# Side-chain requirements for a minibinder against a UspA domain

The surface covered by the binder combined an exposed strand, a neighbouring helix and adjoining loops, with hydrophobic side chains bordered by charged ones. It belonged to a UspA domain-containing protein from a Deltaproteobacteria bacterium. All structures and changes in binding described here were computed, not measured.

Target sequence: METVKKILAPTDLSELSLIGVRHALEMGRSQGAEVVVYYVIDLGGQWFRRREGIGPVHEMLERHKRMLDGFLRDKFPELMNLVEVRQVVELGATAHNLIVKKAESEGVERIVMSTHGRTGITHLLMGSVSEKVVARAPCPVLVMPAHKRDIAKAA

Starting minibinder, 75 residues: MRREERVPVSFILLEDGGYLVKVGDQELRIRPEQLMSEPPPPDYELLRRVRVSEDVVAEIYRKDGKYWVWVYREE

This is the structural model for those sequences.
Amino acid sequence: METVKKILAPTDLSELSLIGVRHALEMGRSQGAEVVVYYVIDLGGQWFRRREGIGPVHEMLERHKRMLDGFLRDKFPELMNLVEVRQVVELGATAHNLIVKKAESEGVERIVMSTHGRTGITHLLMGSVSEKVVARAPCPVLVMPAHKRDIAKAA
Amino acid sequence: MRREERVPVSFILLEDGGYLVKVGDQELRIRPEQLMSEPPPPDYELLRRVRVSEDVVAEIYRKDGKYWVWVYREE
Repeated sequence: METVKKILAPTDLSELSLIGVRHALEMGRSQGAEVVVYYVIDLGGQWFRRREGIGPVHEMLERHKRMLDGFLRDKFPELMNLVEVRQVVELGATAHNLIVKKAESEGVERIVMSTHGRTGITHLLMGSVSEKVVARAPCPVLVMPAHKRDIAKAA
Repeated sequence: MRREERVPVSFILLEDGGYLVKVGDQELRIRPEQLMSEPPPPDYELLRRVRVSEDVVAEIYRKDGKYWVWVYREE
């Protein structure tokens, strides 16, 4: 009798964020759970004015979907074939709100994420996205410590 | 009259090539061409204007029984 059937694994494709993704995939393998790898593209302040409209959003979503798939298969070639994985790319604002709402709508029983992602702001115990997700998640959140020291040594 | 809403907006690329556009509690399934690259002609009916971020706005229109979406940067 399984207690966890679906896991949400947020990522921003940084090396630090993939620490959480790896753990989610390992849990999915060991527990027979589906893992939803969830890449949020945050529109806050980074969106350039363009006349193409449909082109930039469509192109952005497609490009980042390919990037996500390539990244996962490069980093986790065996796990990606052993675990039921669904890859979702969502463009919007704000990352922590989208993660919480995605966990709700998918009915996931766990969120697994790293403490930090792309910014990796030094001197912080936990990144702002993970902190806000923990505060509002509709289910338990497993937060994996992610330090640049761990990444640098593995290189 | 409220013209600008401050509700969550997001876009998901669907497997069939279309988009799922979430605007607050509303979900719109649209085709790629329904995500417009420029403002629509005057005969499109503006239904909602939503602030996506500090400088990004999404507008939702109705025309011929379909929803059309235009996303732009407002400066």

The binder's first strand ran alongside target E90 and L91, while binder L13, E15 and Y19 met the target helix between H58 and K65. Each trial was made on, and compared with, the best design so far, called the template. Edits always refer to the binder.

## The hydrophobic patch at target V57

With V71L, the first trial, predicted binding to the target got better. Binder V71, on the sixth strand, had made no steady contact, whereas leucine packed against target V57, probably because of its longer reach. Binder L13 also gained packing against target K65 and a backbone hydrogen bond with target V89. V71L entered the template.

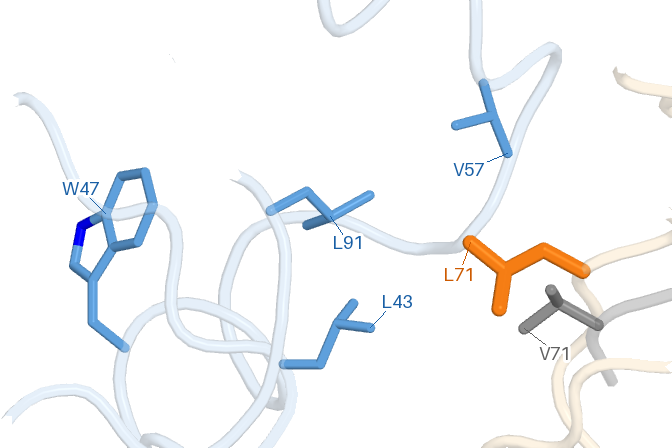
V71L is shown near target L43, W47, V57 and L91, with the old side chain gray, the new one orange and target residues blue. Throughout, dashed lines are the polar contacts of just the one model drawn; some don't hold up in repeat predictions, and the text doesn't count them.

## The paired strands

As for I12E, the binder ended up with far worse predicted binding. Binder I12 had rested against target E90, and the variant could not be placed reliably on the target. A glutamate beside that acidic residue may have been repelled, at least with the neighbours it had in this template. The edit was dropped.

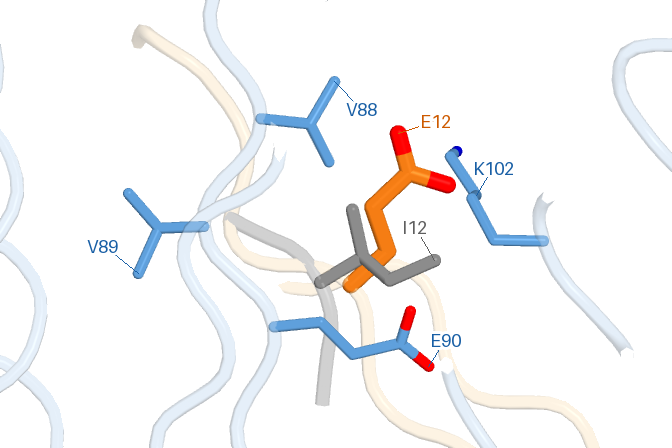
I12E is overlaid on the template's pose beside target V88, E90 and K102.

The F11K variant showed a large predicted loss of binding relative to the template. Binder F11 had packed against target L91 and shared a backbone hydrogen bond with it. No dependable binding arrangement emerged with lysine, plausibly because burying a charge against a hydrophobic side chain is costly. The template was unchanged.

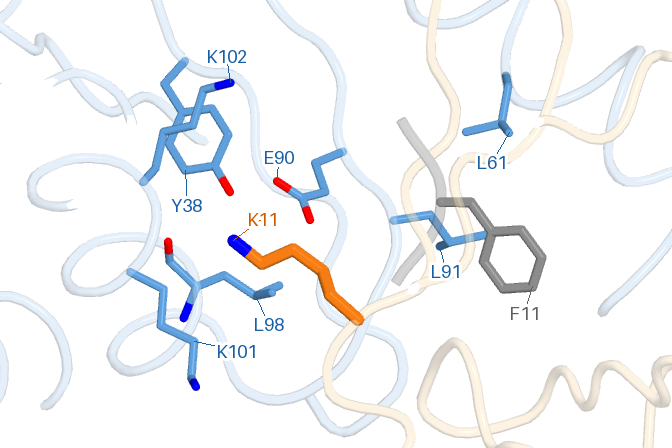
F11K is overlaid on the template's pose near target L61, E90 and L91.

The S10T variant was expected to bind far more weakly than the template and was set aside. Binder S10 had packed against target E90 and hydrogen-bonded to it, but with threonine the binder's placement became uncertain. Threonine retains the hydroxyl, so its added methyl group may have crowded the site or turned the hydroxyl away.

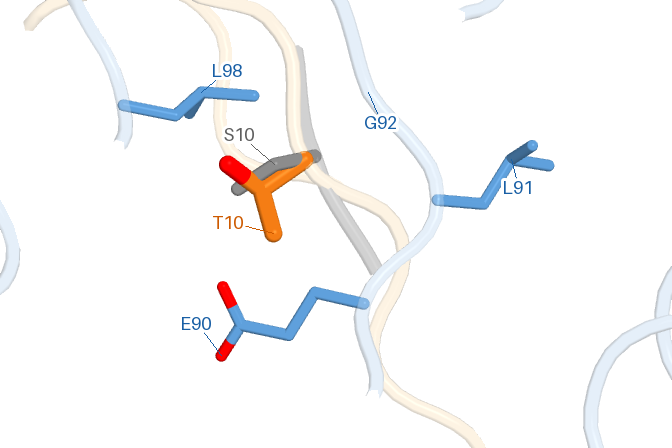
S10T is shown with target E90, L91, G92 and L98.

After F11V+M36L+A58L+W70E, the modelled interface was far more stable, and all four edits were carried forward. Binder V11 kept the backbone bond and packing with target L91 and added packing against target V57 and L61. Valine favors strands, and its compact shape apparently suited this hydrophobic cluster. Binder E70 lay against target G55 and P56, where W70 had held no steady contact.

Binder L58 only grazed target V57, and binder position 36 stayed out of contact. Elsewhere, binder Y19 gained a hydrogen bond to target E62, binder W68 reached target P56, and binder L35 traded target V57 for H58. The gain could not be assigned to any one edit.

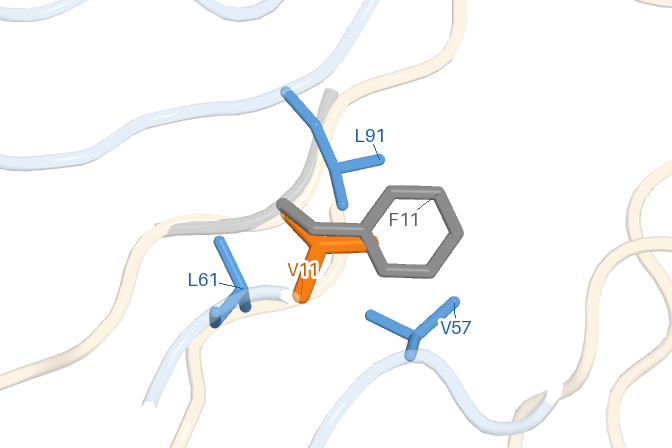
F11V is shown with target V57, L61 and L91.

Predicted affinity after V11L+E15A+S53F was greatly reduced, and the template stood. Binder L11 kept its backbone bond but lost target L61, while alanine removed the salt bridge between binder E15 and target R86. Binder Y19 also lost its hydrogen bond to target E62. New packing, including binder F53 against target G44, which serine had only brushed, evidently did not compensate.

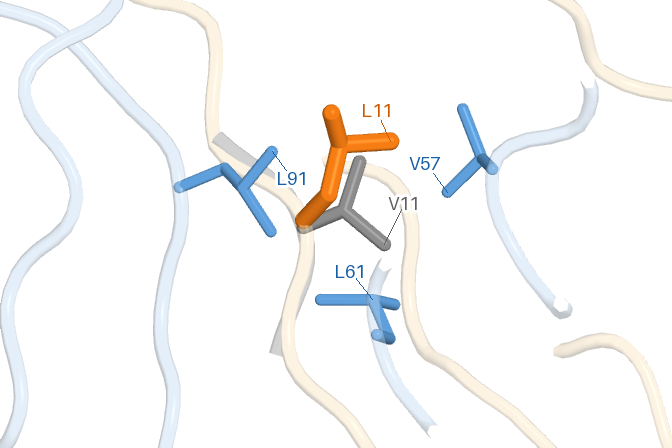
V11L is shown with target V57, L61 and L91.

## The rim at target F48

When it came to V56I, predicted binding stayed about where it was. Both valine and isoleucine packed against target F48, suggesting room for an extra carbon but little benefit from it. Binder D55 gained a salt bridge with target R49 without a clear overall effect, and the template kept valine.

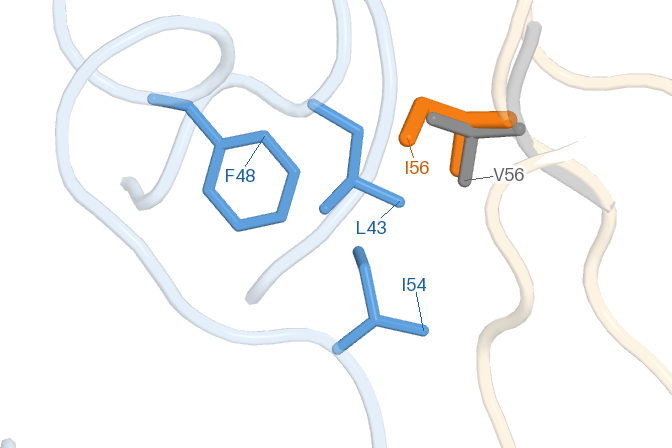
V56I is shown with target L43, F48 and I54.

## The binder's first and sixth strands

As for L13A+E15Q+V52I+W68K, the binder was predicted to bind far worse, and no reliable complex was obtained. In the template, binder L13 had packed against target L61, E62 and K65, and binder E15 had paired with target R86. Binder V52 had met target L43, and binder W68 had covered target P56 and H58. Losing hydrophobic bulk and a charge pair together was a likely cause, and the set was discarded.

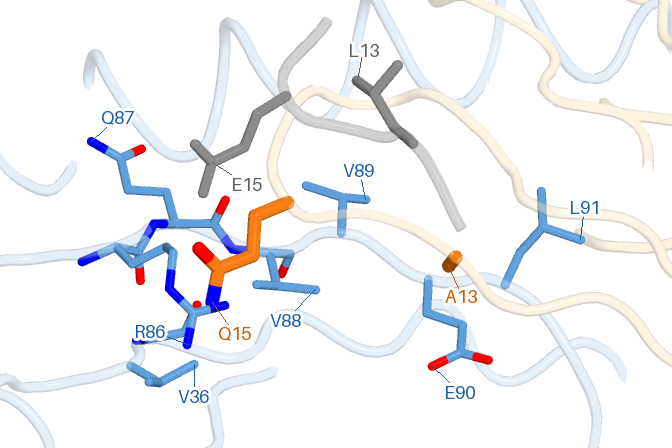
L13A and E15Q are overlaid on the template's pose near target R86, V88 and V89.

For V69F+E70R+L71K, the computed result was a large loss of binding, with no credible placement on the target. The replaced stretch had formed backbone hydrogen bonds from binder V69 to target V57 and from binder L71 to target G55. Binder E70 had lain against target G55 and P56, and the leucine against target L43, V57 and M60. Added bulk and positive charge may have disrupted this close fit. None of the edits was kept.

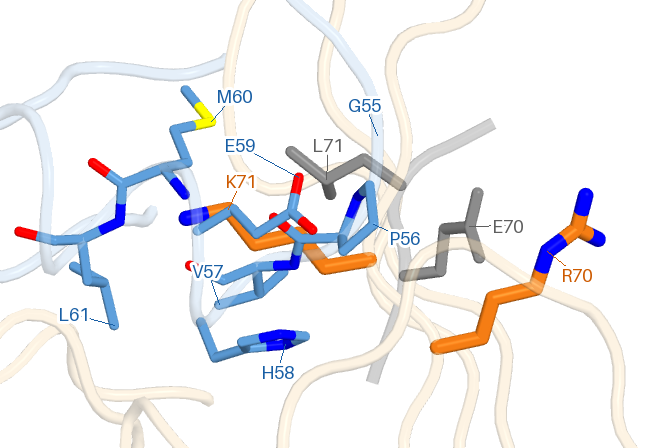
L71K and E70R are overlaid on the template's pose near target G55, P56, V57 and M60.

The V11I+E15D+R73V variant was expected to bind much less tightly than the template and was not retained. Like leucine, isoleucine at binder position 11 lost target L61. Binder D15 kept the negative charge but lost the salt bridge to target R86, probably because aspartate is a carbon shorter. Binder V73 packed against target R49, which arginine had only skimmed, while binder Y19 lost its bond to target E62.

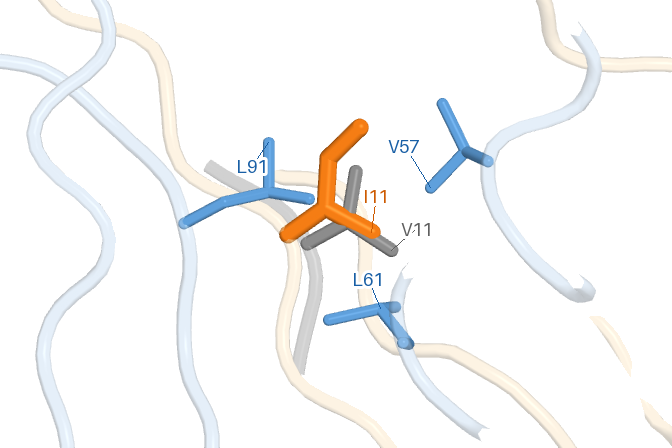
V11I is shown with target V57, L61 and L91.

The interface after V11P+E15D+L71F was predicted to be far less stable, and the template was kept. The variant had no trustworthy binding position, so explanations rested on the earlier contacts. Proline lacks an amide hydrogen and could have broken the strand pairing with target L91. Aspartate may again have fallen short of target R86, and phenylalanine may have fitted poorly among target L43, V57 and M60.

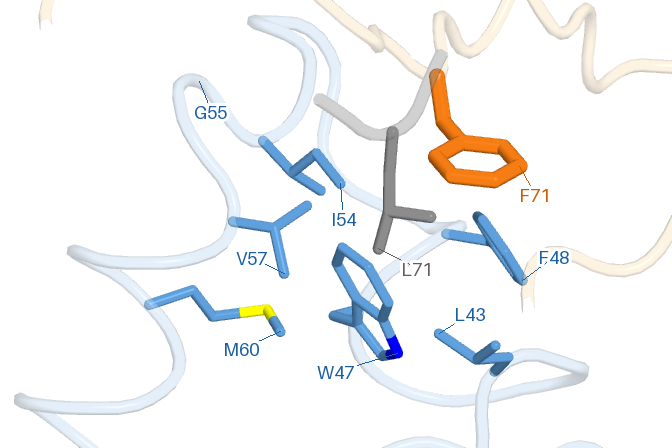
L71F is shown with target L43, F48, V57 and M60.

## The target loops at P56 and L43

Computed affinity after W68Y was reduced. Binder W68 had spanned target P56 and H58, whereas tyrosine touched only the proline. The broader tryptophan ring appeared to be needed to cover both, and it remained in the template.

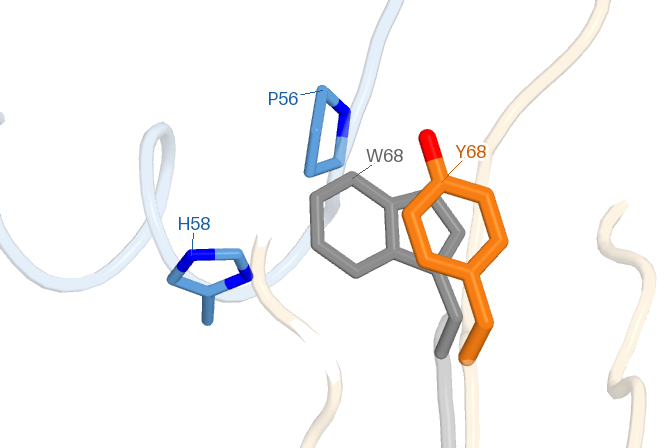
W68Y is shown with target P56 and H58.

With V52A, predicted binding got much worse. Binder V52, on the fourth strand, had packed against target L43. Alanine made only glancing contact with target L43 and A93, and the binder shifted on the target. This small hydrophobic contact therefore seemed to help set the binder's orientation, and valine was retained.

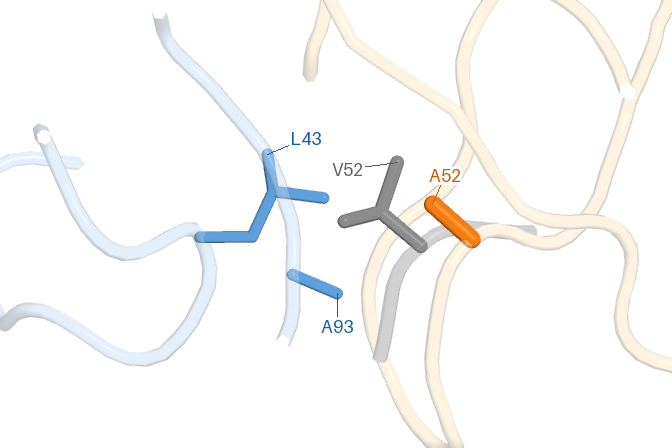
V52A is shown with target L43 and A93.

## The helix face and the charged edge

As for Y19M+E54Q+V69K+L71V, the binder ended up far weaker in the predictions and could not be positioned with confidence. Binder Y19 had packed against target H58 and L61 and hydrogen-bonded to target E62, a role poorly suited to methionine. V69K put a charge where valine had met target V57, and L71V reversed the earlier favorable edit. Binder E54 had made no steady contact. Several edits could have contributed, and all were dropped.

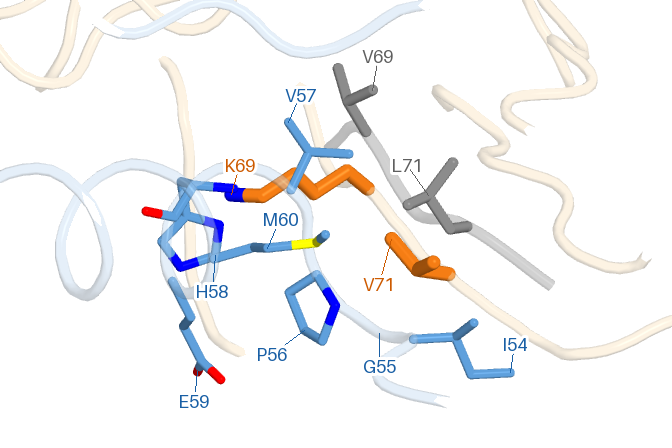
L71V and V69K are overlaid on the template's pose near target G55, V57, H58 and M60.

For I12E+K22R+P41S, the predicted result was a gain in binding, and the variant became the template. Binder E12 kept isoleucine's packing against target E90, despite their like charges, and added packing against target V88 and a salt bridge with target K102. Binder R22 formed a salt bridge with target E90, where lysine had made no steady contact in the preceding template, although it also lay near the positive target K101 and K102. Binder position 41 remained out of contact, and binder L71 gained target I54.

I12E alone had been strongly unfavorable in an earlier template. Arginine plausibly offset the repulsion between the glutamates, but P41S and the edits adopted in between could also have mattered.

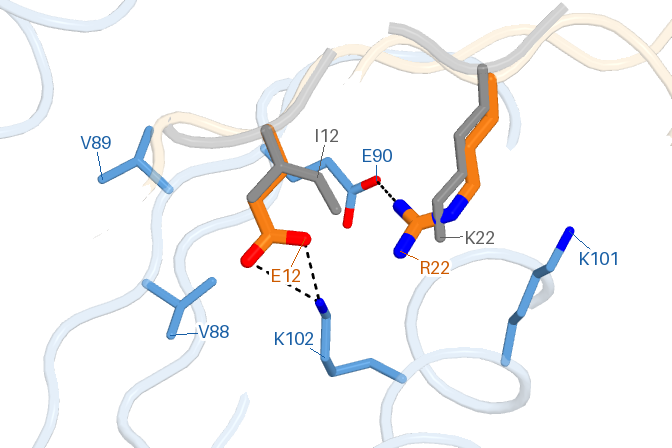
I12E and K22R are shown with target V88, E90, K101 and K102.

The V9P+Y19K+L35H+L71I variant was expected to bind far more weakly than this template and was not adopted. Binder K19 replaced the hydrogen bond to target E62 with a salt bridge, and binder H35 added a hydrogen bond to target H58. However, binder I71 lost target I54 and M60, and binder E70 lost target P56. Binder P9 kept valine's faint contacts but may have strained the first strand. The new polar contacts apparently did not outweigh these costs.

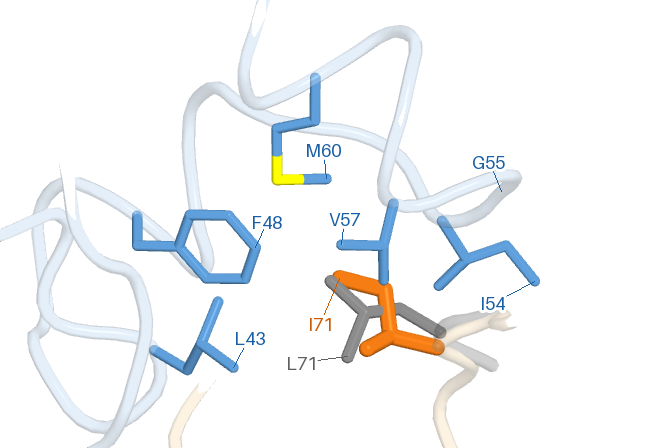
L71I is shown with target L43, I54, V57 and M60.

## The whole interface

The best design carried F11V+I12E+K22R+M36L+P41S+A58L+W70E+V71L. Its interface was modelled with confidence, and it was predicted to bind far better than the starting design.

Final sequence: MRREERVPVSVELLEDGGYLVRVGDQELRIRPEQLLSEPPSPDYELLRRVRVSEDVVLEIYRKDGKYWVELYREE

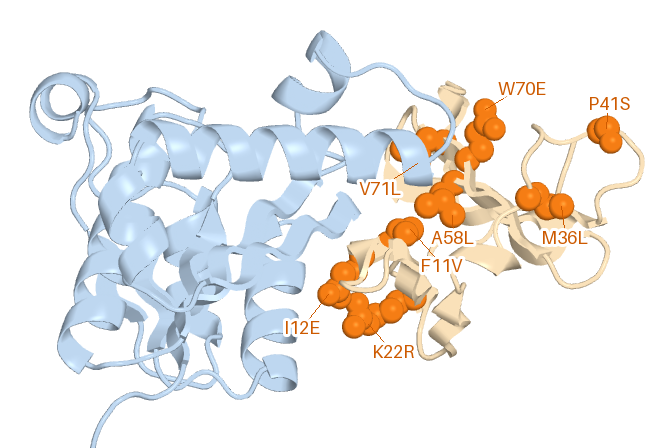
The final complex is shown with the target pale blue, the binder pale orange and side chains that differ from the start as orange spheres.

The predictions favored a binder held by backbone hydrogen bonds along two stretches: binder positions 11 and 13 against target L91 and V89, and binder positions 69 and 71 against target V57 and G55. Closely fitted hydrophobic side chains accompanied these bonds. Single edits supported leucine at binder position 71, valine at 52 and tryptophan at 68, along with a small serine at 10. Support for valine at 11 and 69, leucine at 13 and tyrosine at 19 came only from combined edits.

At the charged edge, the favored design had binder E15 long enough to reach target R86, and binder E12 with R22 to complement target K102 and E90. The predictions argued against an uncompensated acid beside target E90, lysine facing the hydrophobic cluster, and probably proline in the first strand. They also favored exact size and shape over general similarity, since changes as small as S10T and V52A caused large predicted losses.